Interviewer: The target is the non-heme iron oxygenase ferredoxin subunit from Amycolatopsis, with this sequence: MTKRSTDTAPFPVCPDDELVLNEPRAAETPWGPVAVVRTGTGVYAVTDRCSHADVELSDGFVEGDTLECPAHFSRFCLRTGDALTLPAAEPVDTWTVTVLDGVISVAPRP

The starting minibinder is: SERVRIFKLKGPDGVRVKIAVVEDDDGNVQARARVRIRNPDGTIKKSESIRVAFNKKDKDKSDVNELVKTLKRWAELLDPDDKKELEDLIKELQ

A model of the two together, with the target as the first chain:
């Protein structure tokens, strides 16, 4: 069985102190665009594209641990990527977030 | 067919306004807007939001009038060019 893939190193996004509470930050990564969000419970990362419309989720609105798409106001759970309200029905991908030496980094989920 | 417009507007003293306006071919409008004022340390000093839905052809203007009243208050917080952009949107909504 030869399914072992090359592990992907975390990609730096920004200093930890530059990620402003409830303000989505867009980041270009080797795996495409990612929206990074600090909330009251933690730091989360989702693919920066609404699953229903061709818009960036980083232009949307944060409430609690959800990110609302600016086009049709579908809410996505930042923890799981799940679409919580219609018209979006499909989740968005989530990414692993790490903070090392004061830098927020993202990587594909294991 | 829908038209989505996003406005990201700034003012002094940490003021930010974000507005999303979505209009379909039948004149239905959904709007969400939020003002956020941040302290110098980045924490949120104040946050206020409004969400309305209306049809441009409806005789009942209460929802759009509430949005306009709110946006007029926020326009006074903005830098001049951004204030003008918001005032143009307000005129369009009226």
């Amino acid at each position: 069985m030869t399914k072992r893939s090359t592990d992907t190193a975390p990609f730096p996004v920004c200093p930890d102190d530059e990620l402003v509470l409830n303000e989505p930050r867009a980041a270009e990564t080797p795996w495409g665009p990612v929206a990074v969000v600090r909330t009251g419970t933690g730091v989360y990362a989702v693919t920066d594209r609404c699953s229903h419309a061709d818009v960036e989720l980083s232009d949307g609105f944060v409430e609690g641990d959800t990110l609302e798409c600016p086009a049709h106001f579908s809410r996505f759970c930042l923890r799981t990527g799940d679409a919580l309200t219609l018209p979006a029905a499909e989740p968005v991908d989530t990414w692993t977030v790490t903070v090392l030496d004061g830098v927020i980094s993202v990587a594909p989920r294991p | 067919s829908e038209r989505v417009r996003i406005f990201k507007l700034k003012g002094p003293d940490g003021v930010r306004v974000k507005i999303a306006v979505v209009e379909d071919d039948d004149g239905n409008v959904q709007a969400r807007a939020r003002v956020r004022i941040r302290n110098p340390d980045g924490t949120i000093k104040k946050s206020e939001s409004i969400r309305v839905a209306f049809n441009k052809k409806d005789k009942d203007k209460s929802d759009v009038n509430e949005l306009v009243k709110t946006l007029k208050r926020w326009a006074e917080l903005l830098d001049p060019d951004d204030k003008k952009e918001l005032e143009d949107l307000i005129k369009e909504l009226q």

Designer: All structures and binding effects here are computed estimates, which only experiments could confirm.

Interviewer: Will the target be bound less tightly after E2N+A31V?

Designer: No, about equally tightly in the prediction, so the starting design remains our template. The binder's E2, on the first strand, hydrogen-bonds to the target's H72 and rests against it, while the shorter asparagine hardly reaches it. Binder position 31 has little contact with either side chain. The H72 bond therefore seems dispensable.

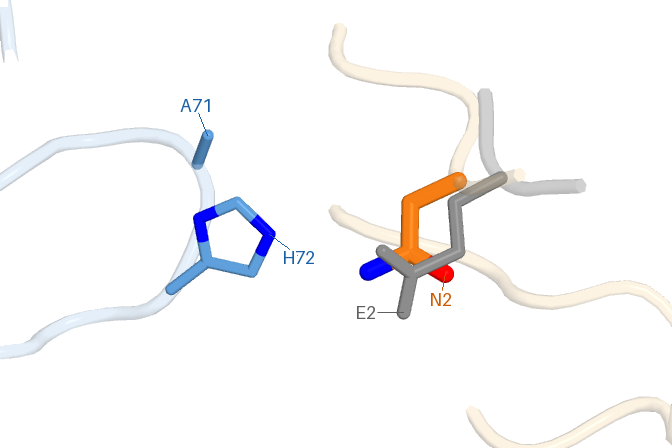
E2N beside target residues A71 and H72, with the old side chain in gray, the new one in orange and the target's residues in blue. Each close-up shows one of several predicted models, with close polar atoms joined by dashes; only those that persist from model to model count as bonds in the text.

Interviewer: What is the verdict on K8N+V22I?

Designer: Predicted to be detrimental, so the template stays. Asparagine at binder position 8 gives up lysine's salt bridge to the target's D59. Isoleucine at 22 keeps contact with target A71 and adds F73, which the binder's A20 stops touching. The lost charge pair is a plausible cause, but the two replacements aren't separated.

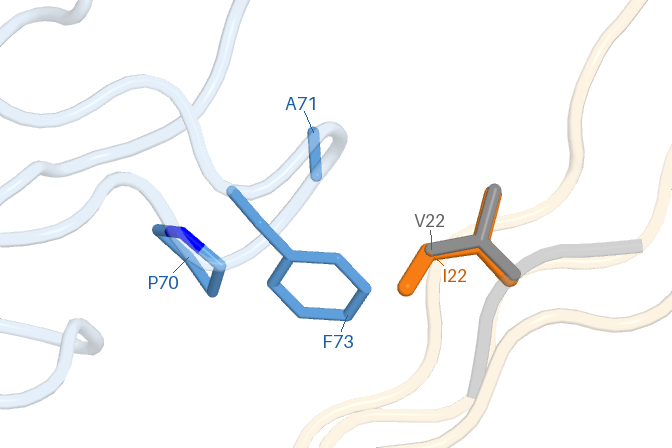
V22I with target residues P70, A71 and F73.

Interviewer: Would R51V+T70V disrupt binding?

Designer: No, modelled binding looks undisturbed, and the template is unchanged. Valine removes the salt bridge from the binder's R51, on the fourth strand, to the target's E68. Binder position 70, in the helix, has no lasting contact either way. Perhaps the loss is tolerable because the binder's R32 also pairs with E68.

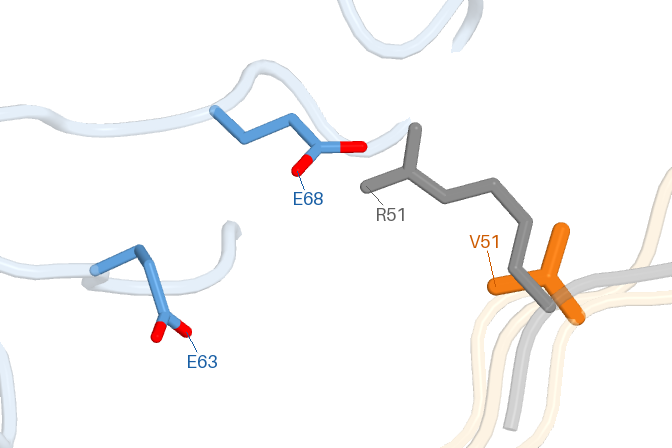
R51V with target residues E63 and E68.

Interviewer: How should V4I+R38Y rank against the template?

Designer: Above it in predicted binding, and both replacements carry forward. Tyrosine at 38, on the third strand, preserves arginine's hydrogen bond to the target's L21 backbone. It trades a salt bridge with target E23 for a hydrogen bond and lies against V20, L21 and E23, while the binder's R34 and R36 take over the charge pairing. Isoleucine at 4 touches target A71 as valine does. The ring's broader fit along this loop may help, though neither replacement is assessed alone.

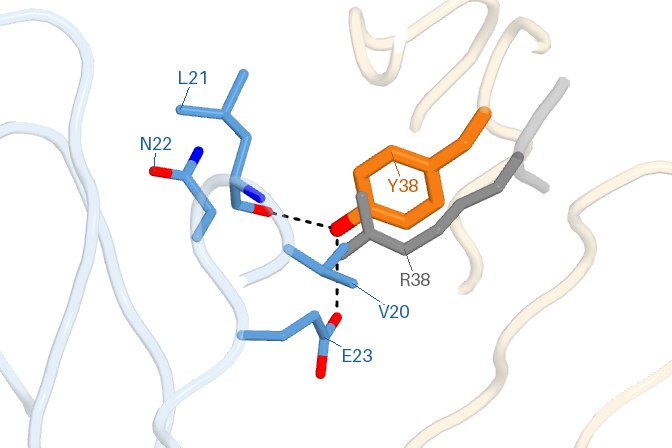
R38Y with target residues V20, L21, N22 and E23.

Interviewer: Could K18L cost the binder some of its grip?

Designer: Yes, the predicted grip loosens greatly, so K18 stays. From the second strand, this lysine lies against the target's D59 and F61 and donates a hydrogen bond to the G60 backbone. Leucine's side chain can neither make that bond nor complement the nearby acid. That may explain the loss, but the variant has no reliable bound arrangement to inspect.

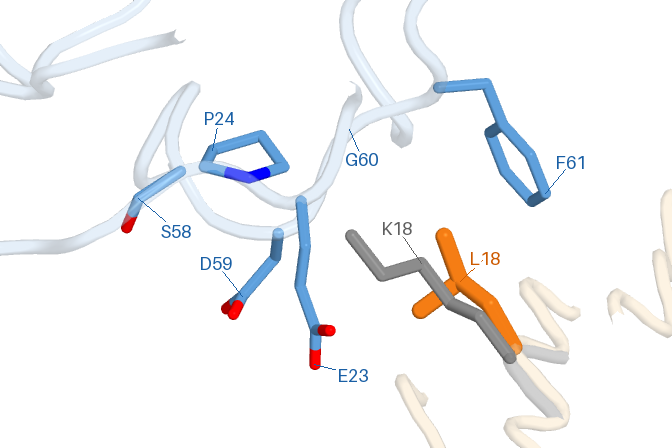
K18L with target residues including D59, G60 and F61.

Interviewer: How would you describe the impact of Q30M?

Designer: Positive, going by the prediction, and it joins the template. Both side chains reach from the third strand to the target's F73, and the binder's R36 gains contact with target N22. Methionine is flexible and nonpolar, so it probably suits the phenyl ring better than glutamine's amide does.

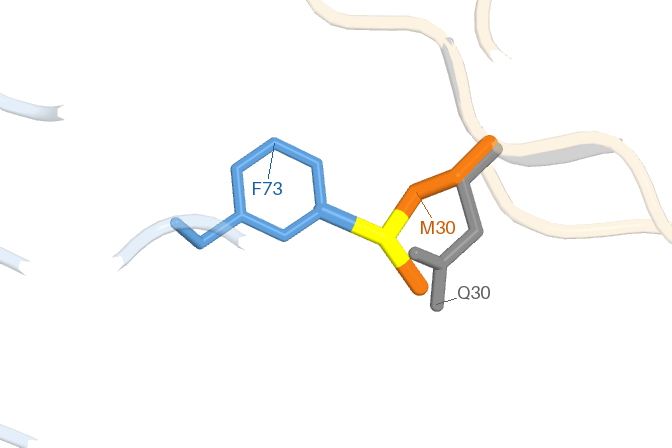
Q30M with target residue F73.

Interviewer: Will the target be bound less tightly after R36E?

Designer: Yes, far less tightly, as computed, so we don't keep it. The binder's R36 pairs with target E23 and hydrogen-bonds to the backbone at N22 and V62. Glutamate only grazes N22, and the binder's R34 switches from target E23 to E63. A negative charge near E23 may be repelled, which could matter more than the missing bonds.

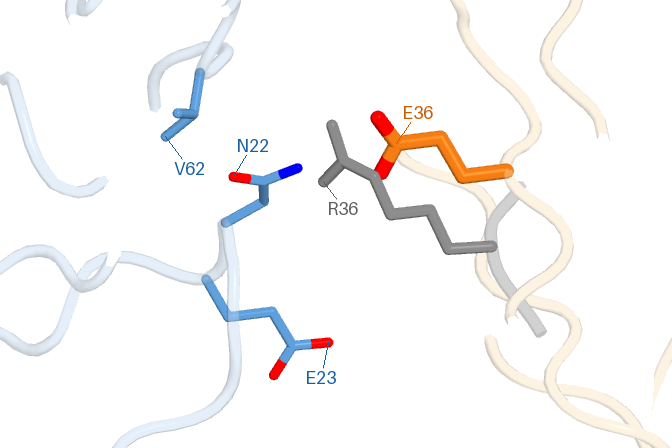
R36E with target residues N22, E23 and V62.

Interviewer: Your verdict on K18F+R32K?

Designer: Strongly detrimental in the model, and neither is adopted. Phenylalanine at 18 covers the target's D59, G60 and F61 but lacks the backbone hydrogen bond. Lysine at 32, on the third strand, retains contact with target F61 and F73 and the bridge to E68, but loses the bridge to E63. Either missing polar link could be responsible.

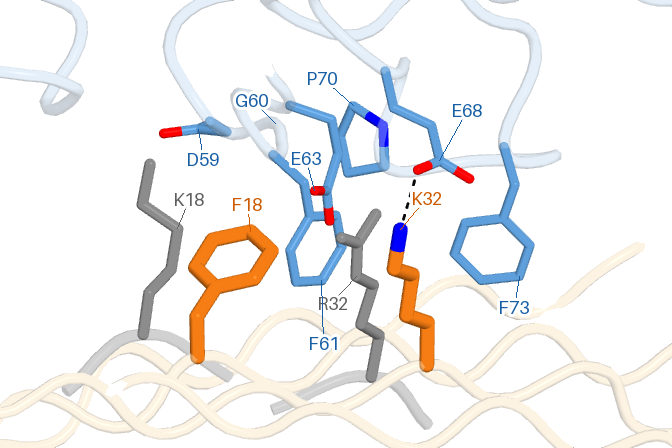
K18F+R32K with target residues including D59, G60, F61, E63, E68 and F73.

Interviewer: Would R16W+R32Y disrupt binding?

Designer: Yes, severe disruption is predicted, so the template holds. Tyrosine at 32 hydrogen-bonds to the target's E68 and still meets F73, but gives up F61 and both salt bridges. Tryptophan at 16 exchanges arginine's packing against target V20 and E23 for a hydrogen bond to E23. The binder also shifts on the target. Removing two positive charges facing an acidic surface is a likely burden.

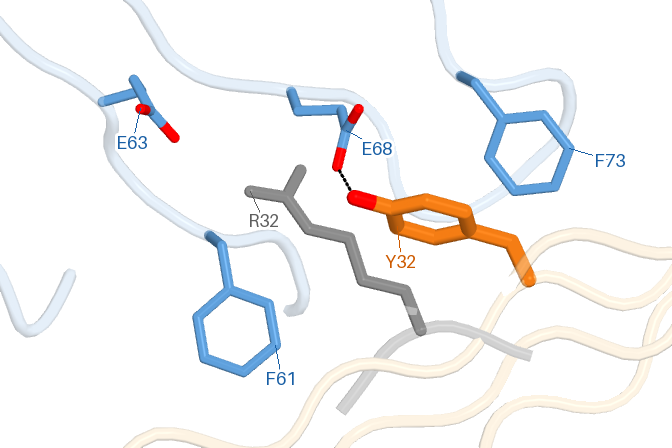
R32Y with target residues F61, E63, E68 and F73.

Interviewer: Where does A20L+I44F rank against the template?

Designer: Far below it in computed binding, so both are dropped. Leucine at 20 touches the target's P70 as well as F61, yet the binder's V22 loses target A71, and its R34 and R51 lose salt bridges. In a binder loop, F44 only brushes target L21 and N22, where isoleucine sits snugly. Extra bulk at either site may disturb the fit.

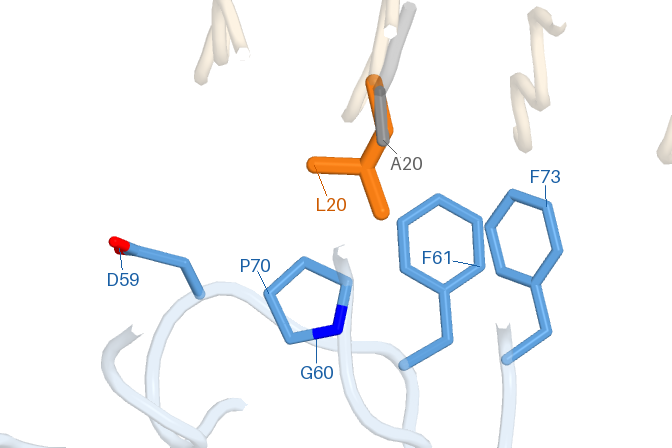
A20L with target residues including F61, P70 and F73.

Interviewer: Could R32G weaken the binder's hold?

Designer: Yes, the modelled hold weakens sharply, and arginine stays. Glycine has no side chain to bridge the target's E63 and E68, and it scarcely meets F61 or F73. The binder's R34 moves from target E23 to E63, apparently without compensating. This round isolates R32, whose value probably comes from reaching both aromatic rings and acids.

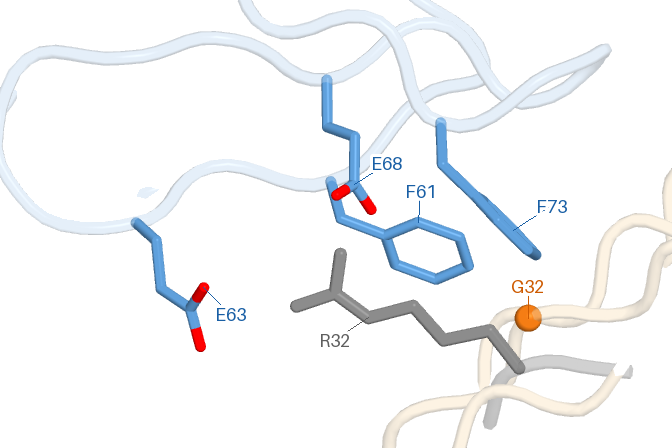
R32G with target residues F61, E63, E68 and F73.

Interviewer: What impact does I4M+R32S have?

Designer: A very negative one is expected, so neither carries forward. Methionine at 4 meets the target's V55 and P70 instead of A71. Serine at 32 still touches target F61 and F73, but pairs with neither acid. Although methionine may contribute, this fits the idea that touching the rings is not enough.

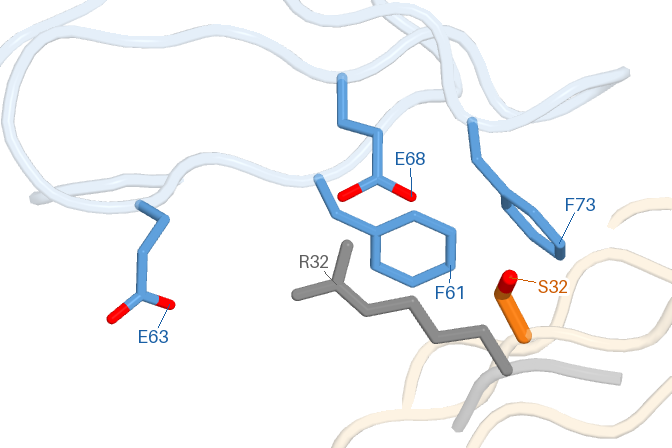
R32S with target residues F61, E63, E68 and F73.

Interviewer: Will the target be held less tightly after R36I+D58S?

Designer: No, more tightly according to the prediction, and this becomes the template. Isoleucine at 36 surrenders arginine's hydrogen bonds and salt bridge and just skims the target's N22. Binder position 58, in a loop, makes no sustained contact before or after. The contacts don't explain the gain. They do suggest that R36 is dispensable, and that the trouble with R36E is its negative charge.

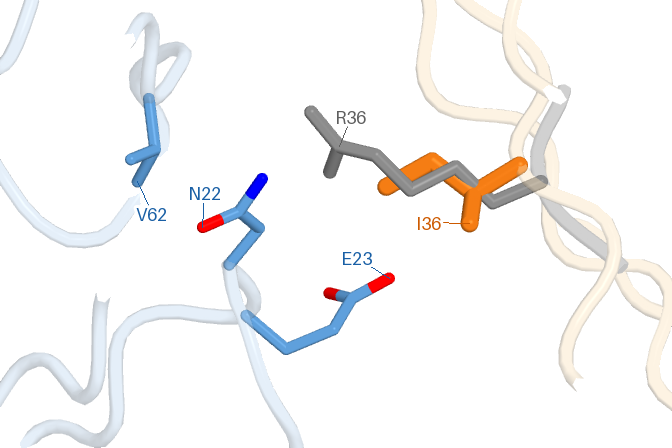
R36I with target residues N22, E23 and V62.

Interviewer: And the verdict on I19L+V22F?

Designer: Highly detrimental, as modelled, so the template stands. Binder position 19 remains at the fringe of the target's F61, and phenylalanine at 22 meets A71 just as valine does. Farther off, the binder's R34, Y38 and I44 lose contacts with target E23, V20 and L21, respectively. The large ring might alter how the sheet sits, but I19L could too.

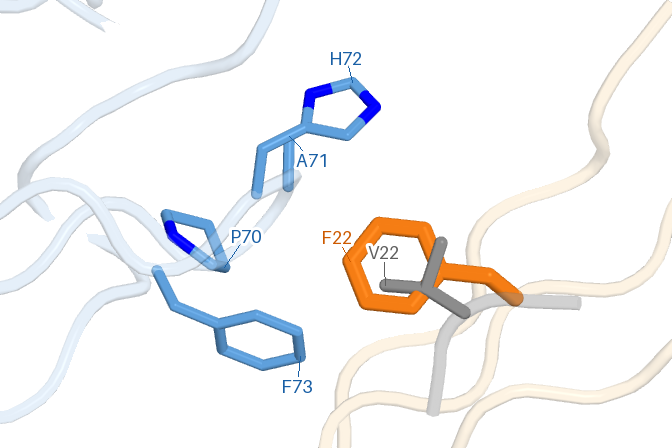
V22F with target residues P70, A71, H72 and F73.

Interviewer: Would A20G disrupt binding?

Designer: Yes, predicted binding is badly disrupted, so alanine remains. Its methyl group nestles against the target's F61 and P70, whereas glycine keeps only a faint contact with F61. Glycine may leave a gap and also make the second strand less stable. Together with the leucine round, this points to a site suited to a small side chain.

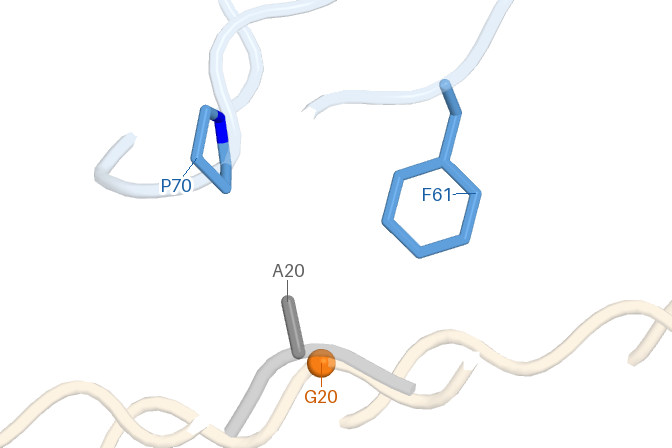
A20G with target residues F61 and P70.

Interviewer: How does R32I+R34P compare with the template?

Designer: It ranks far below in predicted binding and is set aside. Both positions still touch the target's F61, and isoleucine retains F73, but the bridges from binder R32 to target E68 and from binder R34 to target E23 disappear. Proline also lacks a backbone amide hydrogen and may distort the third strand, so charge and shape could both be involved.

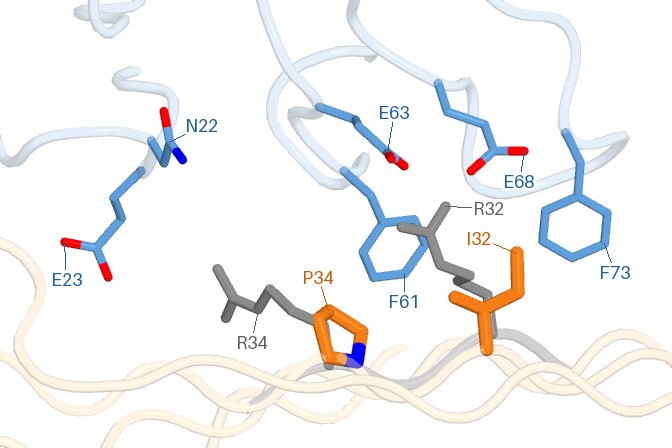
R32I+R34P with target residues including E23, F61, E63, E68 and F73.

Interviewer: Could V22N cost the binder some grip?

Designer: No, the computed grip tightens, and asparagine enters the template. It keeps valine's contact with the target's A71 and adds a hydrogen bond to that residue's backbone. The binder's I4 also gains target V55 and P70, although its K8 stops packing against target D59. A small amide probably helps by giving the loop's backbone a polar partner.

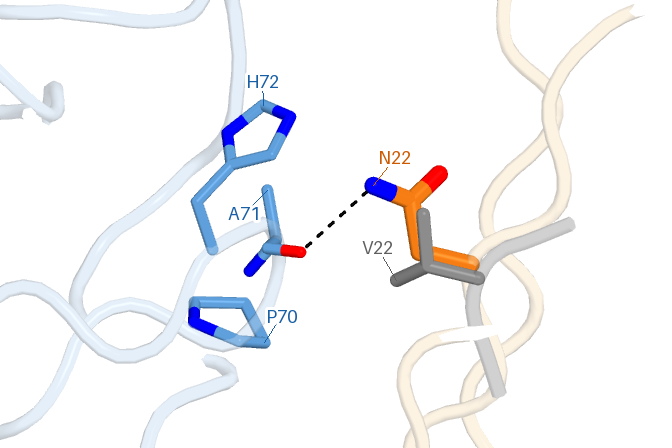
V22N with target residues P70, A71 and H72.

Interviewer: How would you describe the effect of R51E?

Designer: Strongly negative in the prediction, so R51 is retained. Arginine pairs with the target's E68 and leans on F73, while glutamate holds neither. The binder shifts, with its A20 leaving target F61 and its N22 leaving target A71. Since valine is tolerated here in an earlier pair of replacements, repulsion from E68 seems a likelier cause than the missing bridge alone.

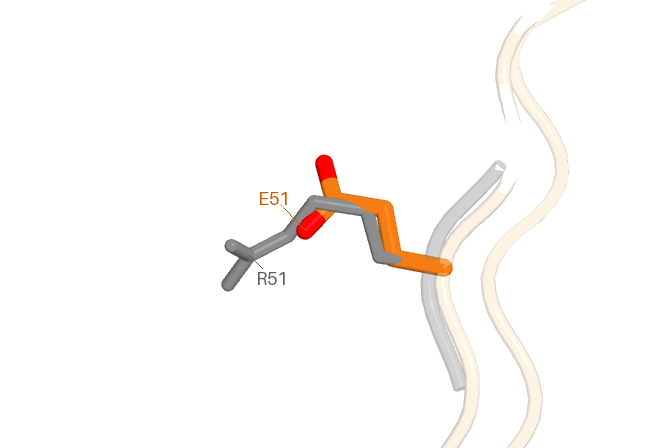
R51E, with the old binder laid onto the new pose.

Interviewer: Which design comes out best overall?

Designer: The one carrying V4I+V22N+Q30M+R36I+R38Y+D58S. Its predicted binding is far better than the starting design's, and its interface is modelled with confidence. Its sequence is: SERIRIFKLKGPDGVRVKIAVNEDDDGNVMARARVIIYNPDGTIKKSESIRVAFNKKSKDKSDVNELVKTLKRWAELLDPDDKKELEDLIKELQ

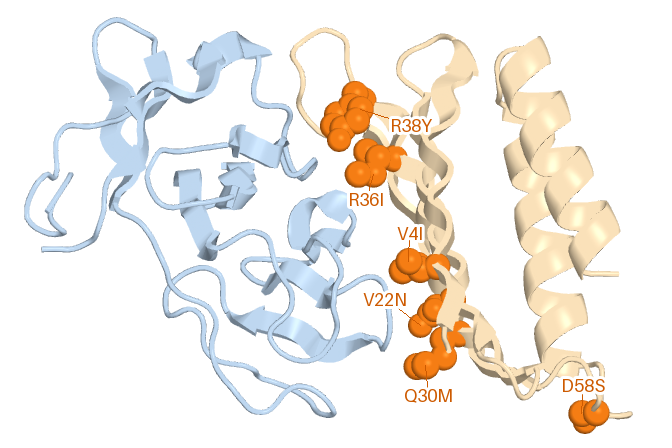
The whole final complex, with the target in pale blue, the binder in pale orange and the side chains that differ from the start as orange spheres.

Interviewer: What does this target want from a binder?

Designer: The predictions favor a sheet that covers the target's F61, P70 and F73 and offers positive charge to the surrounding acids. The clearest needs on the binder are arginine at 32 for target E63, E68 and the two rings, lysine at 18 for the target's G60 backbone, and a small alanine at 20. Methionine at 30 suits target F73, and asparagine at 22 bonds to the target's A71 backbone. With less certainty, since they change only in pairs, the predictions also favor the binder's K8 opposite target D59, its I4 near target P70, and its Y38 and I44 along the loop around target L21.

They argue against glutamate at binder positions 36 and 51, although uncharged side chains can be tolerated at both. They also disfavor replacing K18 or R32, putting glycine at 20 and, more tentatively, adding bulk at 20 or 22 or proline within the third strand.